Researcher: This site has a tryptophan on a short helix, next to a strand near the target's N-terminus.
The target is 4-hydroxybenzoyl-CoA thioesterase from an Oceanospirillaceae bacterium: MPSALQTLQTPVLKDWIDYNDHLNDAYYLVIFTKATDTLQNHLGLTLEHIKNTGETLFTVESHLAYVQQIGVGEMVTVTSKILETDTKRMRIFHSMFNDQDELLATVEMLLICYNLESQKVTDFSLMMQQSLSLFASEYGPLTWPENAGKGIALKRA
The starting design is an 88-residue helical minibinder: MERIRREIAIISEIFRLILAGDYEEAKRLYNRELLKGDLSEAAQDILIIEFSAASAALQAGDPELARRQAAFFLSELREGLRRLEAQQ

Co-folded model of the target and the binder:
């Protein structure tokens, strides 16, 4: 079993590059946000489920780290881990790779369960609790990324 | 209107291939259409998200989820087109 779910695979599009012909730093996060949407779908928070129930996820915090540049037309792959959860939140970690399996960037995100109909933060539904439990059993044992939980600093311990 | 019909047709063909189990051809068409650069930003975004979701379901060994996602998405595209045509 893979230790992380592949959540996105896309070529770098022309509209995503900067004047140096490399992926613009803001568009790394755009790609990671798409990966979050894919992870939601995988967990059962599909368009159908959201339309029928209102249950969705909102991002409340993101920590992005850039490792390597990439140019237009090159393929990127994102893999995703769920690092921890509680009754209404999940902490996820995305890693972006080129087609040579070299790390390009990472993002750590805190997501919160939100219901669009009631307009409130809610606990995960039973469906979501079961999906999160299944994900943990299928993508374990979890190896935490080395930079998970680290802040921006000039000197790292 | 003509551009929107074309975009829906392209995206629909990719997802019909997923429903048929022709995942390699679906992926080839997906990459080709994205790299052409002719899709609107909205069409690109929706295509990337939905194709990646189906691909993730297949990678996880859940082809039924991938097919259900594709079928629902195709029905939403059809309904969206009907709404737009009724408004003109």
How do they meet?

Modeller: All structures and binding effects here are predictions; no binder has been made or assayed. The binder's helix 3 crosses the target's strand and neighbouring helices, with I48 against that tryptophan, W16. Binder helix 2 meets target Q9, P11 and L13, while helix 4 reaches target L47, E48 and K51.

Researcher: What happens with I49S+A53S, in helix 3?

Modeller: The pair is expected to enhance affinity and becomes the best design so far. Position 49 gives up its packing on target K34 and D37, and S53 only grazes target T38 and N41, where alanine rested against N41. Elsewhere, contacts with target M75, G73 and L5 appear and others fade. Smaller or more polar side chains may let the binder resettle, but neither mutation can be credited alone.

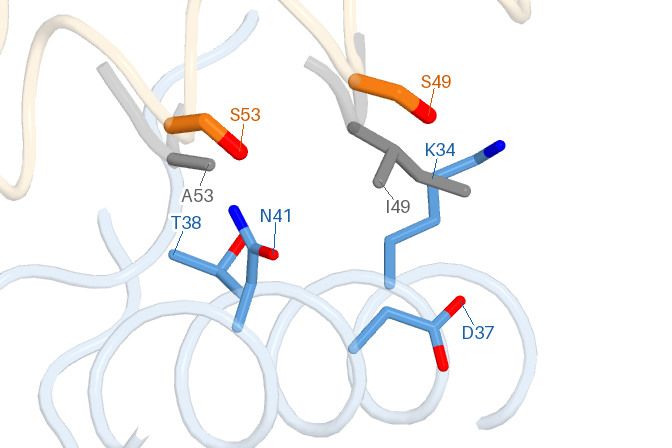
I49S+A53S beside target K34, D37, T38 and N41, with old side chains gray, new ones orange and target residues blue. Each close-up shows one of several predicted models, with close polar atoms joined by dashes; only those that persist from model to model count as bonds in the text.

Researcher: And L35V+I48W on that design?

Modeller: This is expected to reduce affinity sharply, and no reliable binding arrangement emerges. L35 lay against target P11 and G73, and I48 against target L8 and W16. Tryptophan may overfill its space, or valine may fall short.

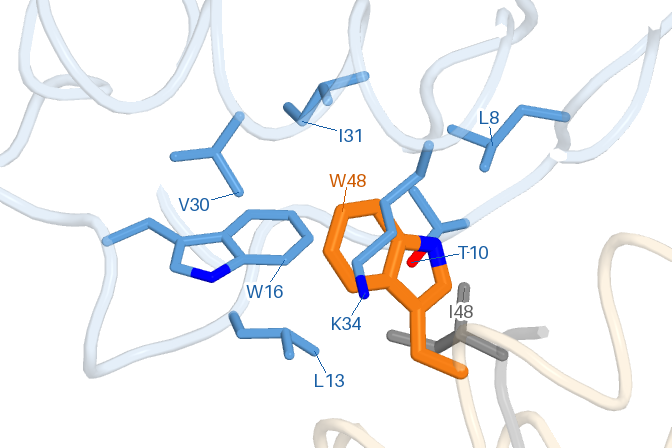
I48W among target L8, T10, L13, W16, V30, I31 and K34.

Researcher: How does A20S+N31D fare?

Modeller: A large reduction in affinity is expected, with the binder's placement uncertain. A20, in helix 1, had no lasting target contact, while N31 touched target M75. A charge beside that nonpolar side chain could be costly, though serine might also unsettle the binder's fold.

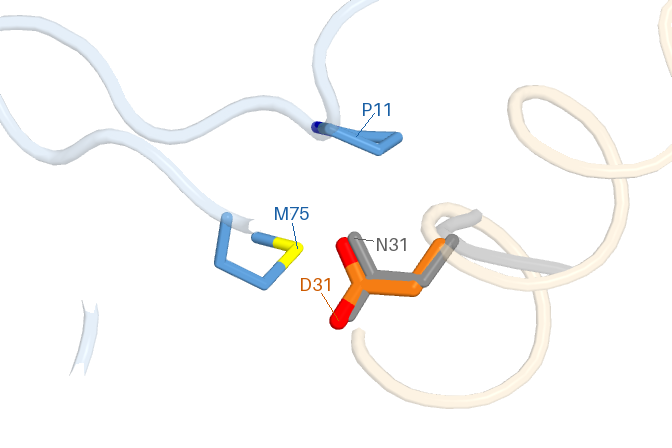
N31D near target P11 and M75, with the variant overlaid on the earlier design's pose.

Researcher: What about L34Y+L35F, in helix 2?

Modeller: These are expected to reduce affinity greatly, leaving no trustworthy model of the complex. The leucines covered target P11, L13 and G73. Aromatic rings keep the hydrophobic character but may be too bulky here.

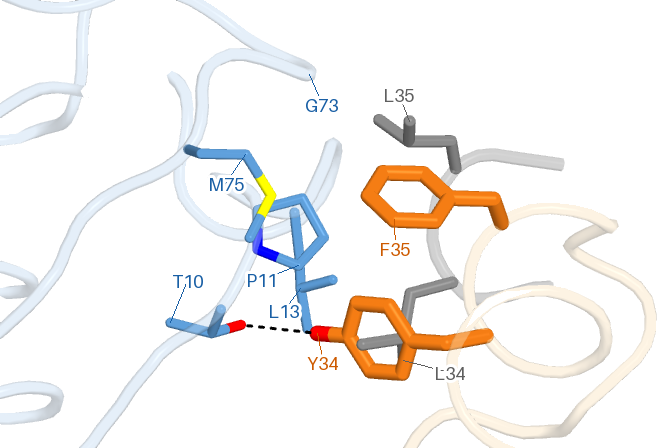
L34Y+L35F beside target T10, P11, L13, G73 and M75.

Researcher: And Y30F+L34W?

Modeller: Expected affinity falls steeply, again without a dependable pose. Y30 hydrogen-bonded to the backbone of target Q9, and phenylalanine lacks the hydroxyl for that. Tryptophan may also crowd target P11 and L13, where L34 sat. Either could be responsible.

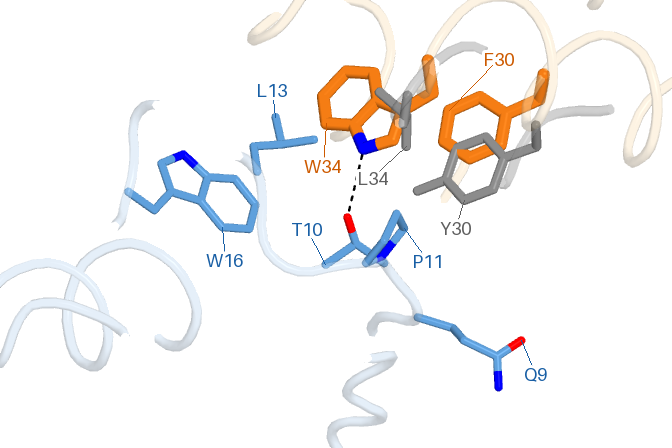
Y30F+L34W near target Q9, T10, P11, L13 and W16.

Researcher: What does A60W+Q69S do?

Modeller: It is expected to leave affinity about the same, so it is not kept. W60 lies against target H42, E138 and Y139, a patch alanine only skimmed, and position 69 makes no stable contact either way. Extra contact at this edge apparently adds little.

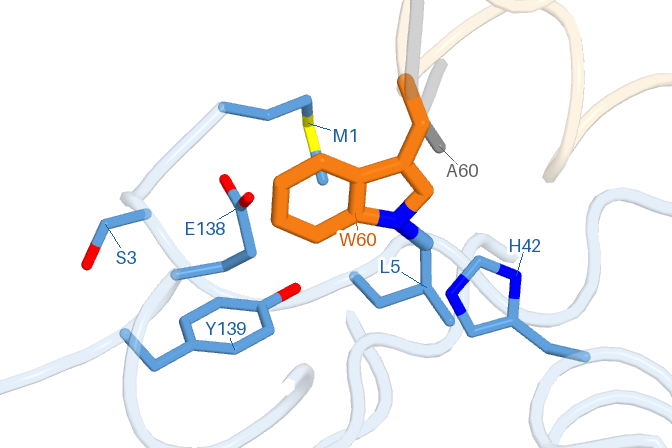
A60W beside target M1, S3, L5, H42, E138 and Y139.

Researcher: What about S49V by itself?

Modeller: It is expected to enhance affinity and joins the best design so far. Valine restores the packing on target K34 and D37 that serine lacked, and binder I48 regains target K34, although binder N31 slips from target M75. A compact nonpolar group probably suits the carbon portions of these charged side chains.

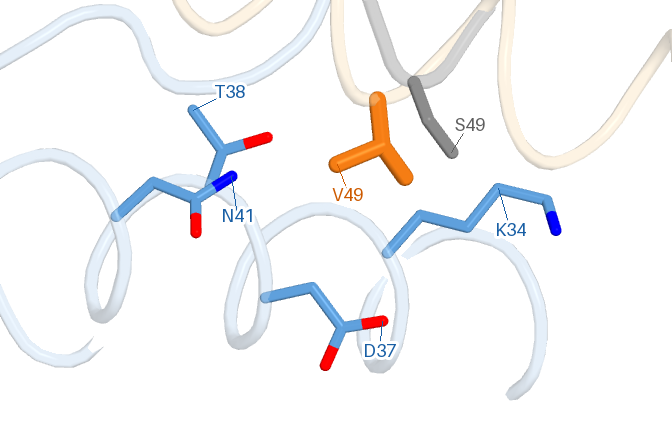
S49V facing target K34, D37, T38 and N41.

Researcher: And N31M+S52N?

Modeller: Affinity is expected to rise, and both mutations are carried forward. M31 settles against target M75, which asparagine by now only brushed. N52 keeps serine's contact with target L8 and adds a hydrogen bond to the backbone of target Q9. Either gain could outweigh the new proximity of binder E41 to the like-charged target D15.

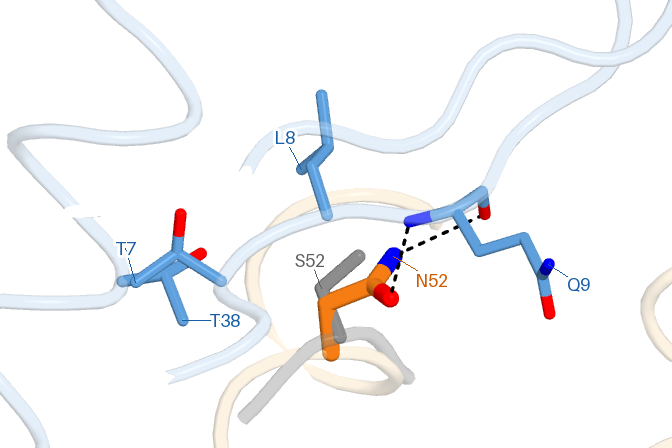
S52N beside target T7, L8, Q9 and T38.

Researcher: How does L35R+Q69H compare?

Modeller: No real change in affinity is expected, and neither is adopted. Arginine rests on target P11 as leucine did, probably through its aliphatic stem. Histidine, like glutamine, only skims target N41.

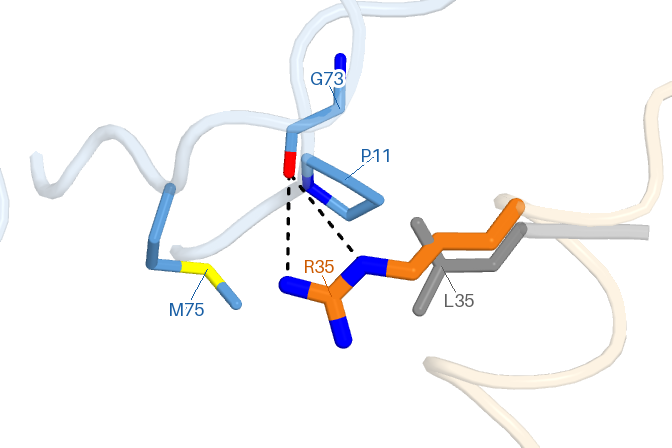
L35R near target P11, G73 and M75.

Researcher: What follows from Y30I+S53A?

Modeller: This variant is expected to reduce affinity substantially. Y30's hydrogen bond to the backbone of target Q9 disappears, as does the one S53 has by now formed with target N41. Neither replacement holds a contact, and binder A56 and Q59 stop packing on target L5. The lost bonds plausibly kept the helices in position.

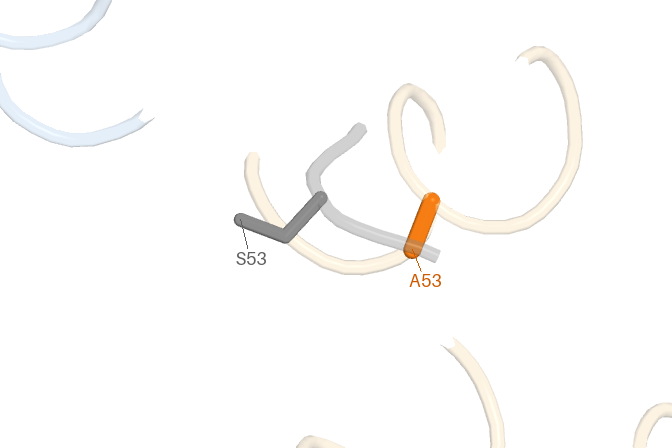
S53A, with the old binder overlaid on the new pose and no target residue near enough to draw.

Researcher: And A56I+E76D?

Modeller: The pair is expected to reduce affinity. Isoleucine reaches target T7, T38 and H42 as well as alanine's partner L5, but binder Q59 loses its packing on L5 and binder D45 nears the like-charged target D37. Position 76 has no persistent contact before or after. The larger residue at 56 may nudge helix 3 out of place.

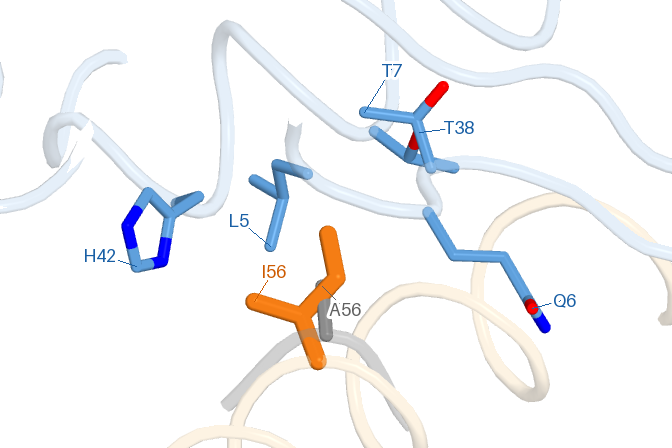
A56I among target L5, Q6, T7, T38 and H42.

Researcher: What about M31L+E41R?

Modeller: Affinity is expected to hold steady, so the best design so far stands. Leucine covers target M75 as methionine did. R41 replaces the like-charge pairing with a salt bridge to target D15 and hydrogen-bonds to target Y27. The contacts do not explain why this brings no gain.

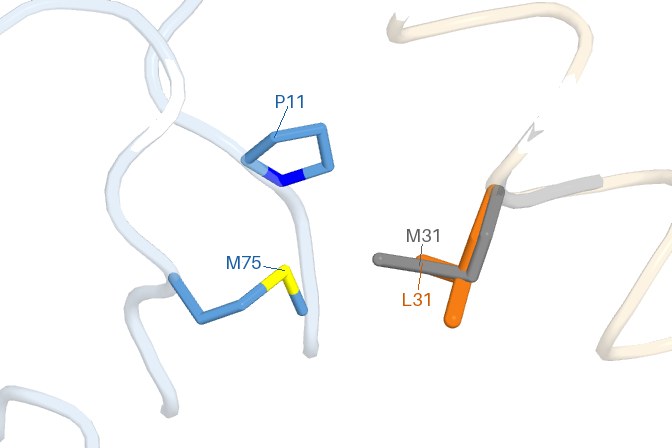
M31L beside target P11 and M75.

Researcher: How does Q44E+S53A do?

Modeller: It is expected to reduce affinity. E44 keeps glutamine's contact with target L13 but puts negative charge near target D15. A53 touches target N41 without serine's hydrogen bond. Either change could be the cause, and new helix 4 contacts with target L47 and K51 do not compensate.

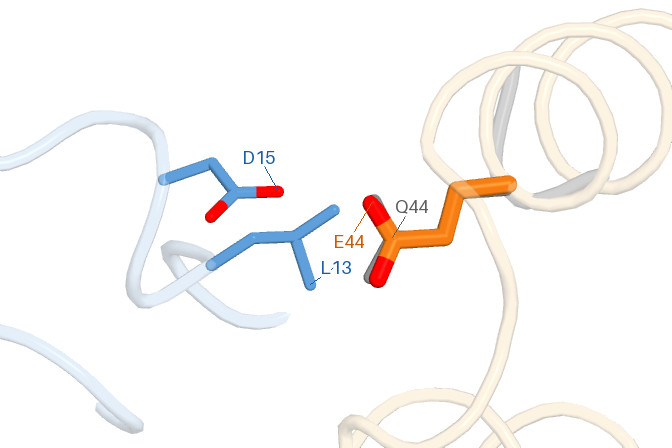
Q44E near target L13 and D15.

Researcher: And K27R+F72Q?

Modeller: These are expected to leave affinity essentially unchanged and are not retained. Arginine preserves lysine's hydrogen bond to target Q9. Glutamine gives up most of phenylalanine's contact with target E48, suggesting that it contributes little.

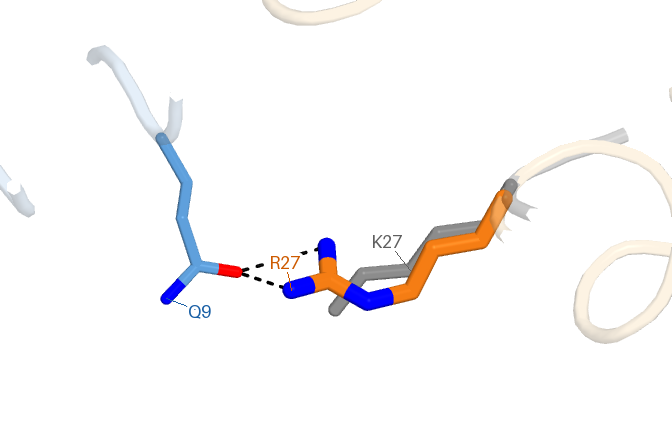
K27R beside target Q9.

Researcher: What happens with L35R+N52H?

Modeller: Affinity is expected to drop heavily, and no convincing pose remains. L35 touched target P11, while N52 lay on target L8 and bonded to the backbone of Q9. Since L35R was tolerated alongside Q69H, histidine is the likelier cause; its ring may not fit against the strand.

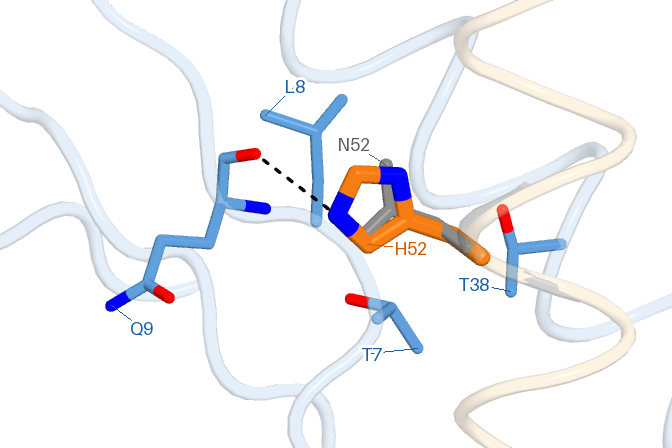
N52H beside target T7, L8, Q9 and T38.

Researcher: Which design is best overall?

Modeller: The one carrying N31M+I49V+S52N+A53S relative to the start. It has a confidently modelled interface and is expected to enhance affinity greatly.
Its sequence is: MERIRREIAIISEIFRLILAGDYEEAKRLYMRELLKGDLSEAAQDILIVEFNSASAALQAGDPELARRQAAFFLSELREGLRRLEAQQ

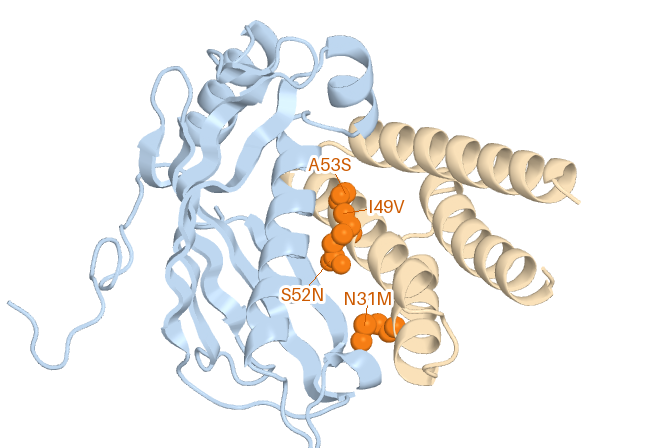
The final complex, with the target pale blue, the binder pale orange and side chains that differ from the start as orange spheres.

Researcher: So what does this target want from a binder?

Modeller: The predictions favor hydrogen bonds along the target's strand: binder Y30 and N52 to the backbone of Q9, lysine or arginine at 27 to Q9, and Q59 to the backbone of Q6. Binder S53 adds a bond to target N41, and binder D45 pairs with target K34.

Around these, they favor moderately sized nonpolar side chains: I48 against target L8 and W16, V49 against target K34 and D37, L34 over target P11 and L13, methionine or leucine at 31 on target M75, and a small alanine at 56 by target L5. Leucine or arginine can cover target P11 from position 35.

They argue against aromatic rings at binder positions 34, 35, 48 and 52, acidic residues at 31 and 44, extra bulk at 56, and losing the hydroxyls at 30 and 53. Each of those warnings comes from paired mutations, so the individual causes remain inferences.